# A Nanobody on the Helical Face of an S23 Ribosomal Protein

A solitary tryptophan marked one edge of the site on the target, the S23 ribosomal protein from Acidobacteriaceae. Along the same helix lay leucines, histidines and charged residues, while a second helical stretch offered polar and acidic side chains. The binder was a nanobody of 122 residues, numbered here sequentially rather than by an antibody scheme. All structures and binding effects were computed, not measured, and may be mistaken.

Target sequence: MQDFRQLAVWKRAHLLVLHIYEASEAMPEAERFGLLLNLRRTAISVASKIAEGSGRGSDAKFAIELRRSRAAITELEYLLLLSRDLGHLPETQFQSLTEEIVEVRKMISGLISRLTTAP

Starting binder: EVQLVESGGGLVQPGRSLTLSCAASGFTFSSRTMGWYRQAPGKQRELVAAIFRGVSIEADSVKGRFTISRDNAKNSIYLQMNSLRPEDTALYYCALAKYATLSSSSTAPYYWGQGTQVTVSS

Predicted complex (target, then binder):
Amino acid sequence: MQDFRQLAVWKRAHLLVLHIYEASEAMPEAERFGLLLNLRRTAISVASKIAEGSGRGSDAKFAIELRRSRAAITELEYLLLLSRDLGHLPETQFQSLTEEIVEVRKMISGLISRLTTAP
Amino acid sequence: EVQLVESGGGLVQPGRSLTLSCAASGFTFSSRTMGWYRQAPGKQRELVAAIFRGVSIEADSVKGRFTISRDNAKNSIYLQMNSLRPEDTALYYCALAKYATLSSSSTAPYYWGQGTQVTVSS
């Protein structure tokens, strides 16, 4: 199955991207070319690497891109922590977004395992 | 004041369909994640489906059978439930997240409706 729109992990990652855009809408202008840009680019990378990997035509190539997505979601977790600690993100919103990150990372890891694990 | 009013529940036979509706008021509709949760007797409340803007997800247990949708003009979300099974019997809640986020926890900052009962039985 190579249509990324049908992948549960992609749907959850895409929803997370939309939530990150909404959460960062009120980010101060001073952050526009630093934290905001990096936050949004990193969030996009999570979903885009899943989509790119699904189009590669082999399980091995798919797993490579999924590992890059997993690295990106770990960076996103840090950027959200930084956003909270700088006062740009309420604690309860940070906790909810972190739950979404954990779920997406778990789904990515599970898919990598299915693609690369011997019987 | 946030208000969520569910409707459309009832008693149906297995294999049949129902559409649940949730009318919402008192908030900016398009900036929030909304969803359907359900609680069967003796079980914890669980996520059934969620939607934010045009993006939706459904729980694995209902994937392919249930579809969530949103009508911004009517400030409503819907749950189309097809191929209903006895295990779908539950009290179904409309939920509004405090933020544009998604959580499976019933203790997350959500606003809840009163619930509408769906019973699937021969």

In the starting model, the binder's CDR2 loop laid Phe52, Val55 and Ile57 around target Leu15, and its Arg53 formed a salt bridge with target Glu22. Thr33 of CDR1 hydrogen-bonded to target His19, and CDR3 ran along the target from Pro90 to Glu100. Each candidate was made from, and compared with, the incumbent, meaning the best design so far.

## 1. Tyr99Val

The binder with Tyr99Val was predicted to underperform the incumbent. In CDR3, Tyr99 had rested against target Pro90 and Gln93, whereas the valine variant could not be placed reliably. A short, branched side chain probably could not span the distance covered by the ring.

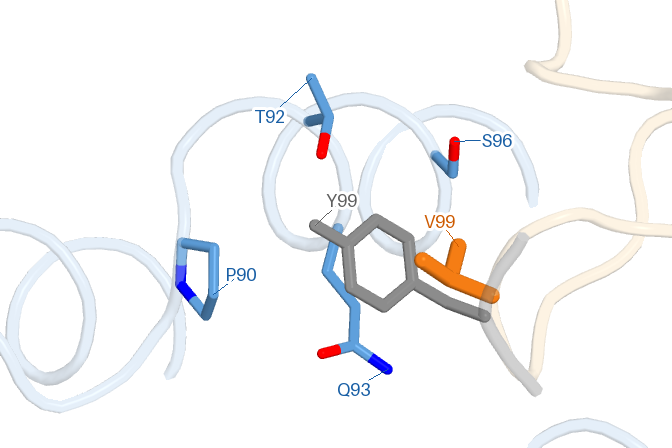
Tyr99Val, with the old side chain in gray, the new one in orange, and target Pro90, Thr92, Gln93 and Ser96 in blue. Each close-up shows one of several predicted models, with close polar atoms joined by dashes; the text counts only contacts that most of the models share.

## 2. Leu102Phe

The Leu102Phe variant was judged far worse than the incumbent in modelled binding. Leu102 of CDR3 had lain against target Glu100 and hydrogen-bonded to it through the binder's backbone. With phenylalanine, no dependable complex emerged. The larger, rigid ring may have been difficult to accommodate where the main chain approached so closely.

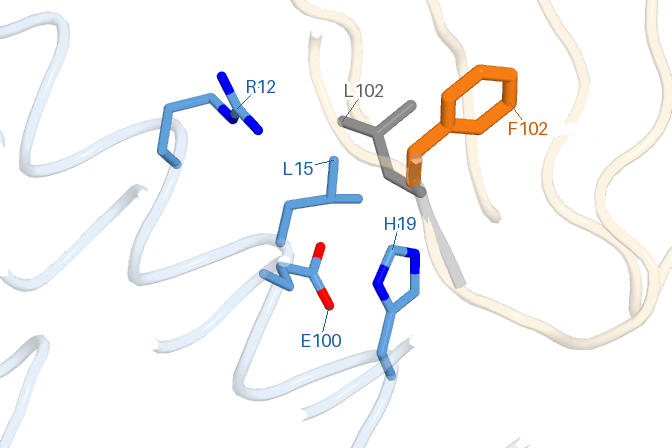
Leu102Phe beside target Arg12, Leu15, His19 and Glu100.

## 3. Phe29Ile

For Phe29Ile against the incumbent, the computed verdict was weaker binding. Neither residue at this CDR1 position made a lasting contact with the target, so the contacts did not explain the result. Phenylalanine here often supports the loop from within a nanobody, a role that isoleucine may have filled less well.

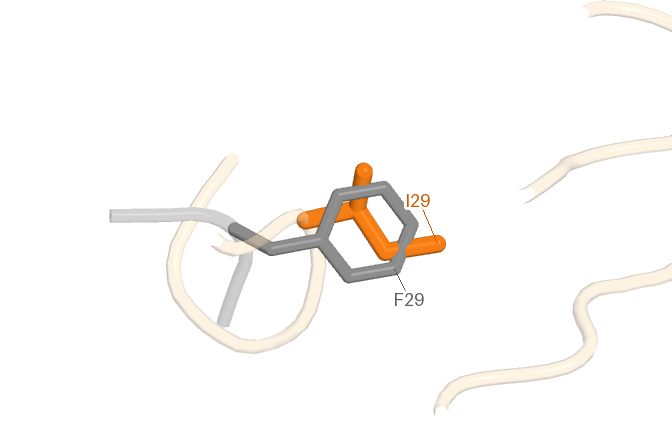
Phe29Ile, with no target residue near enough to be drawn.

## 4. Phe52Trp

In silico, Phe52Trp was expected to lower affinity sharply. The binder's Phe52 had nestled among target Leu15, Leu18, His19 and Glu22, across successive turns of the helix. Tryptophan preserved aromatic character, yet left the binder's position uncertain, which suggested that its double ring was too large for this seat.

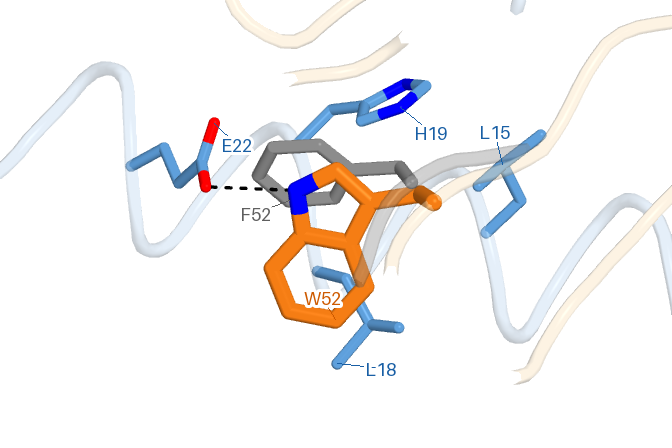
Phe52Trp among target Leu15, Leu18, His19 and Glu22.

## 5. Val55Asn

According to the model, Val55Asn probably impaired recognition severely. Val55 of CDR2 had covered target His14, Leu15 and Leu18, and the variant found no convincing binding mode. Asparagine is close to valine in size, so the likelier difficulty was the cost of removing a polar amide from water to face leucines.

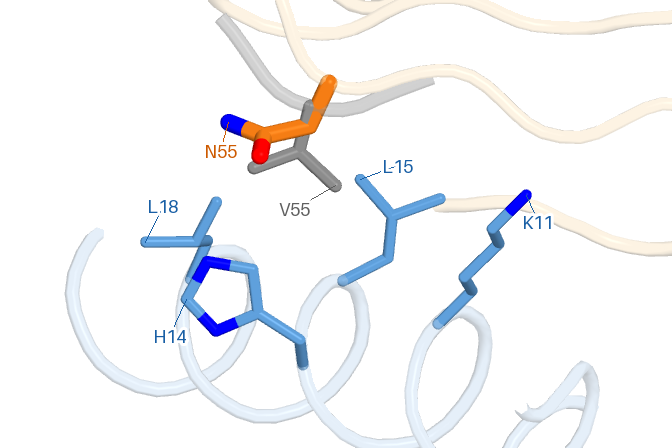
Val55Asn near target Lys11, His14, Leu15 and Leu18.

## 6. Phe52Ile

The binder with Phe52Ile fell far short of the incumbent in predicted binding. No trustworthy arrangement replaced the ring's contacts with target Leu15, Leu18, His19 and Glu22. Since a smaller aliphatic residue and a larger aromatic one had both fared badly, the position appeared to depend on the shape of phenylalanine as well as its hydrophobicity.

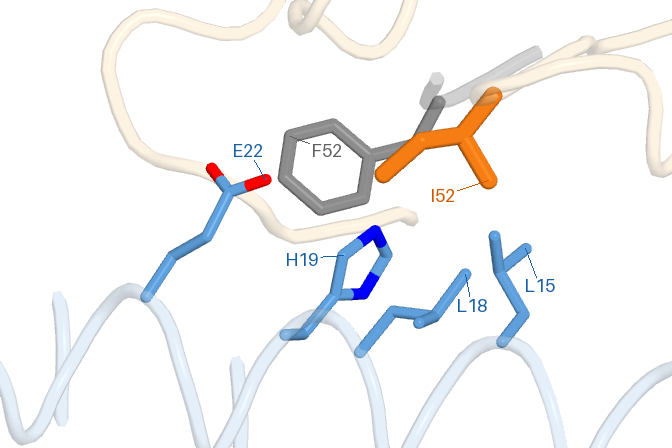
Phe52Ile with target Leu15, Leu18, His19 and Glu22.

## 7. Ala100Glu

Set against the incumbent, Ala100Glu was computed to bind far worse. The binder's Ala100 had sat directly against target Glu22, and the variant could not be docked with confidence. Replacing a methyl group with a longer, acidic side chain plausibly brought both crowding and charge repulsion. The starting design remained the incumbent.

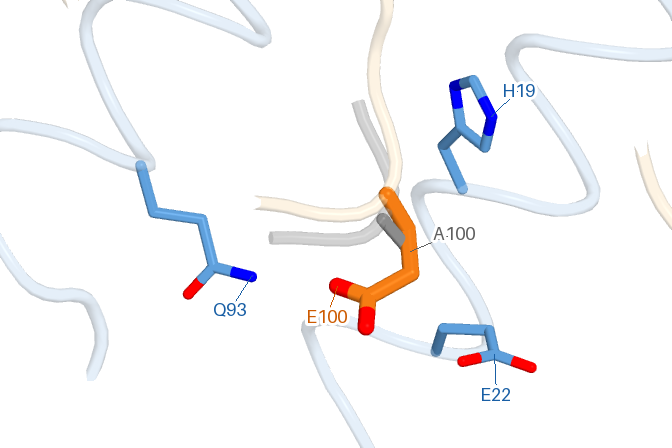
Ala100Glu beside target His19, Glu22 and Gln93.

## 8. Val55Phe, Ile57Leu and Thr101Gln

For Val55Phe, Ile57Leu and Thr101Gln together, the prediction was better binding than the incumbent's. The binder's Phe55 kept valine's contacts with target His14, Leu15 and Leu18 and reached onward to Trp10 and Lys11. Its Leu57 met target Lys11, Arg12 and Leu15, as isoleucine had, while its Gln101 retained target Ser96 but gave up Leu97.

Elsewhere, binder Ala100 gained contact with target His19, and framework Lys63 hydrogen-bonded to the backbone of target Gln6, although it also approached the like charge of target Lys11. In CDR3, Tyr99 and Leu102 lost their packing against target Pro90 and Glu100, respectively, and Ser103 lost its hydrogen bond to target Glu99.

Wider coverage of the helix by the new ring was a reasonable explanation, but no single mutation could be credited. All three were carried forward in the new incumbent.

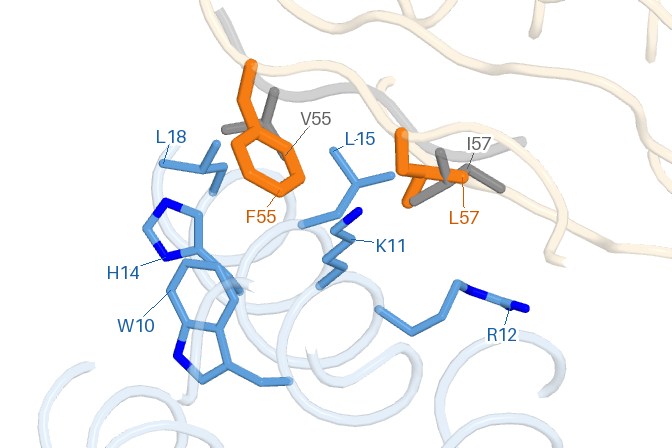
Val55Phe and Ile57Leu against target Trp10, Lys11, Arg12, His14, Leu15 and Leu18.

## 9. Phe55Val, Gln101Thr and Pro109Ala

In silico, combining Phe55Val, Gln101Thr and Pro109Ala lowered the expected affinity greatly. The binder's restored Val55 reached only target His14 and Leu18. Its Leu57 lost target Lys11 and Leu15, and its Thr33 no longer leaned on target His19. Binder Ala109, like proline, only grazed target Ser96.

Meanwhile, CDR3 recovered its original contacts with target Pro90, Leu97, Glu99 and Glu100. These apparently did not compensate for the thinner coverage of the other helix, though the effects of the three mutations could not be separated.

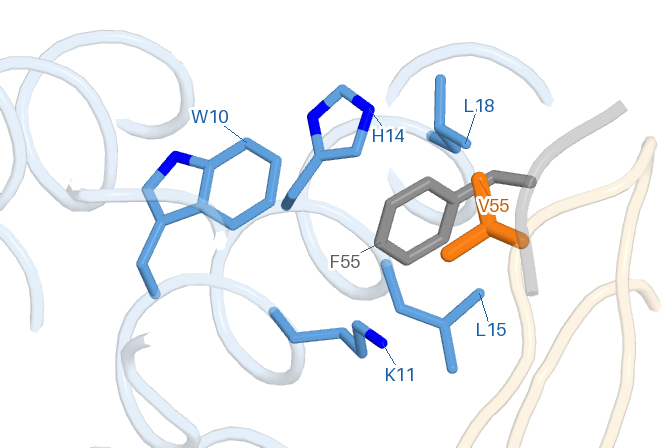
Phe55Val with target Trp10, Lys11, His14, Leu15 and Leu18.

## 10. Ala100Ile, Leu102Glu and Pro109Ser

By the model's account, Ala100Ile, Leu102Glu and Pro109Ser together probably did great harm to recognition. In the incumbent, Ala100 fitted against target His19 and Glu22, and Pro109 brushed target Ser96. Its Leu102 lay on target Arg12 and Leu15 while keeping the backbone bond to Glu100. The candidate had no well-defined placement. Added bulk at position 100 or a carboxylate beside the target leucine could have contributed, but neither was tested alone.

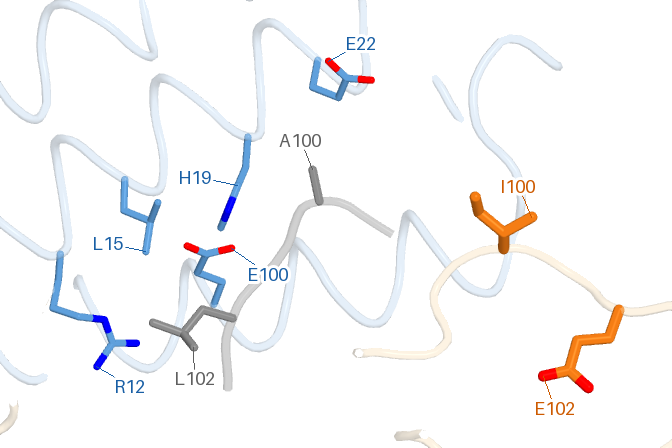
Ala100Ile and Leu102Glu, laid onto the earlier design's pose, with target Arg12, Leu15, His19, Glu22 and Glu100.

## 11. Phe55Glu

The binder with Phe55Glu was predicted to trail the incumbent by a wide margin. Its ring had spanned the target helix from Trp10 to Leu18, and the glutamate variant yielded no credible complex. Although target Lys11 offered an opposite charge, the patch seemed to favor nonpolar cover, in keeping with the earlier asparagine result.

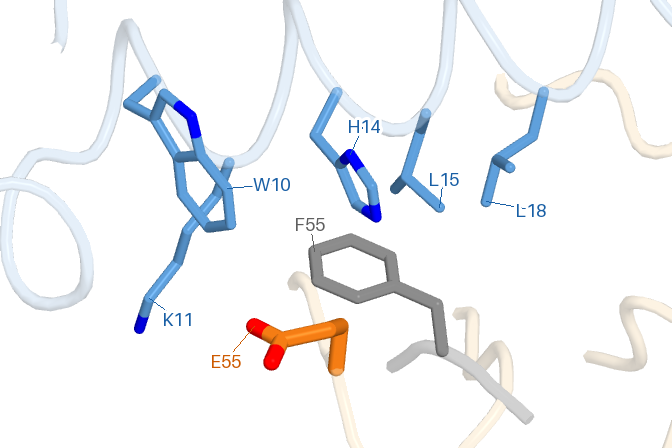
Phe55Glu near target Trp10, Lys11, His14, Leu15 and Leu18.

## 12. Pro109Asn

The Pro109Asn variant was judged better than the incumbent in modelled binding. Where the CDR3 proline had scarcely reached target Ser96, asparagine formed a hydrogen bond, and binder Ser103 regained its bond to target Glu99. An amide is a natural partner for a serine hydroxyl, and removing proline's backbone constraint may also have let the loop settle. The mutation was kept.

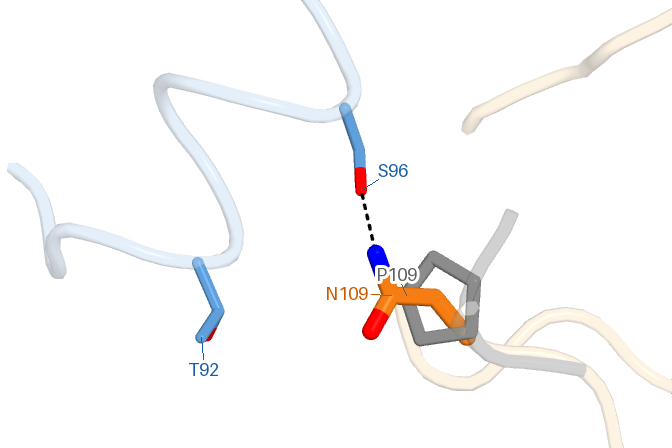
Pro109Asn beside target Thr92 and Ser96.

## 13. Ser105Thr

For Ser105Thr against the incumbent, the computed verdict was stronger binding. The CDR3 serine had made glancing contact with target Glu99 and Glu103, and threonine merely skimmed Glu103, so the contacts did not account for the gain. The branched side chain may have steadied the loop. This candidate became the incumbent.

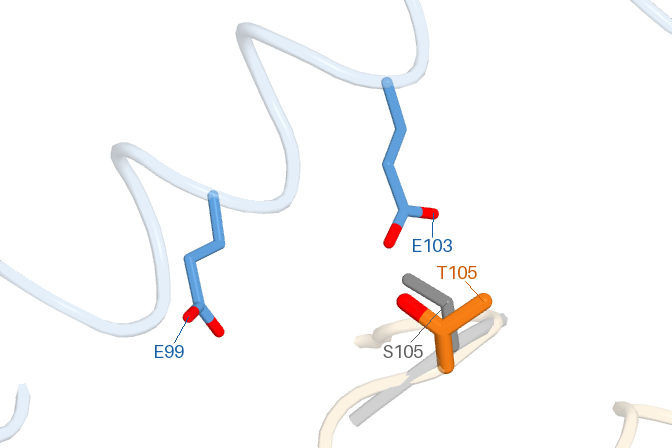
Ser105Thr with target Glu99 and Glu103.

## 14. Leu102Phe

In silico, Leu102Phe was expected to reduce affinity steeply in this background too. This time the complex could be modelled, and phenylalanine kept leucine's contacts with target Arg12 and Leu15 and the backbone bond to target Glu100. However, binder Leu57 lost contact with target Leu15. The ring may have disturbed a neighbor that shared the same target residue, a cost that its own contacts did not reveal.

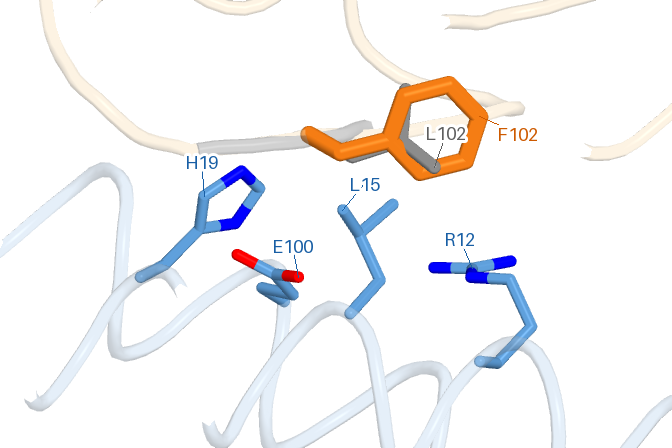
Leu102Phe among target Arg12, Leu15, His19 and Glu100.

## 15. Phe55Ile

According to the model, Phe55Ile probably weakened recognition drastically. The binder's phenylalanine had touched target Trp10, Lys11, His14, Leu15 and Leu18, whereas the isoleucine variant could not be positioned with any assurance. This single mutation suggested that hydrophobicity was insufficient in this background, and that the ring's reach and flat face mattered.

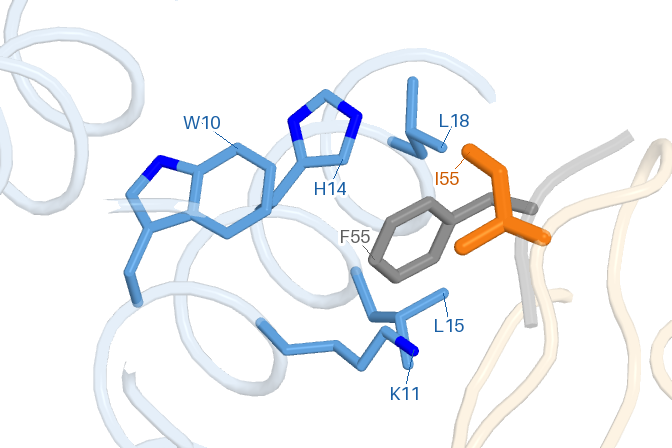
Phe55Ile against target Trp10, Lys11, His14, Leu15 and Leu18.

## 16. Phe55Ser, Tyr99Gln and Ser104Tyr

The binder with Phe55Ser, Tyr99Gln and Ser104Tyr was predicted to underperform the incumbent heavily. Besides the helix contacts of Phe55, the incumbent had Tyr99 lying on target Thr92 and Gln93 and hydrogen-bonding to the threonine. Its Ser104 hydrogen-bonded to target Arg12 and Glu103, also engaging the glutamate through the backbone. No reliable pose was found for the candidate. Loss of the ring at position 55 might have sufficed, so the cost of the other mutations remained unknown.

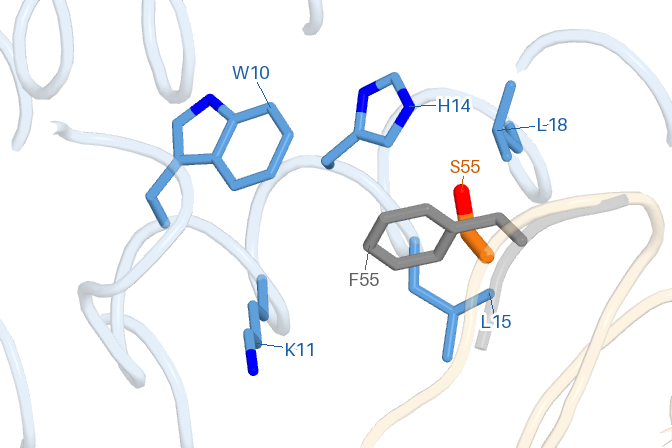
Phe55Ser beside target Trp10, Lys11, His14, Leu15 and Leu18.

## The resulting design

The best design overall was candidate 13, which carried Val55Phe, Ile57Leu, Thr101Gln, Ser105Thr and Pro109Asn. Its predicted binding was far better than that of the starting design, and its interface was modelled with confidence.

Final binder: EVQLVESGGGLVQPGRSLTLSCAASGFTFSSRTMGWYRQAPGKQRELVAAIFRGFSLEADSVKGRFTISRDNAKNSIYLQMNSLRPEDTALYYCALAKYAQLSSTSTANYYWGQGTQVTVSS

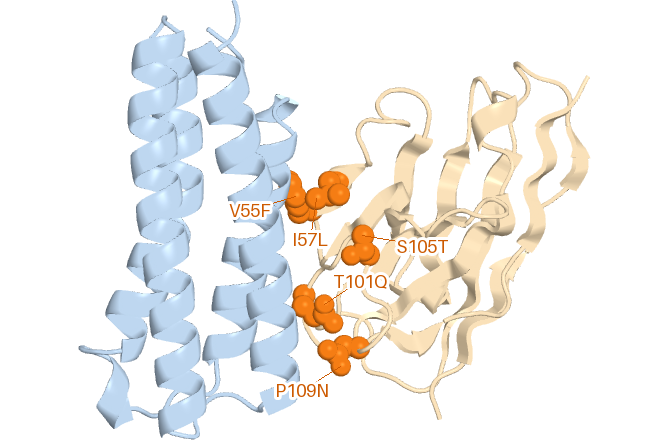
The whole final complex, with the target in pale blue, the binder in pale orange and the side chains that differ from the start as orange spheres.

## What the target asked of a binder

The predictions favored closely fitted nonpolar cover around target Leu15 and Leu18. On the binder, this meant phenylalanine at 52, a second phenylalanine at 55 extending to target Trp10, and leucine at 102, with an aliphatic residue at 57 and a small alanine at 100. At the border of this patch, binder Thr33 and Arg53 paired with target His19 and Glu22, although neither was varied.

Along the target's more polar helix, the predictions favored hydrogen-bonding partners in CDR3, notably tyrosine at 99 for target Thr92 and asparagine at 109 for target Ser96. The binder's serines at 103 and 104 engaged target Glu103, and its Ser106 engaged target Glu99. Threonine at binder position 105 and phenylalanine at 29 were also preferred, despite little or no direct contact.

The predictions disfavored polar or charged residues at binder position 55, an acid at 100 facing target Glu22, added bulk at 52 or 102, and branched aliphatic replacements for the rings at 52, 55 and 99.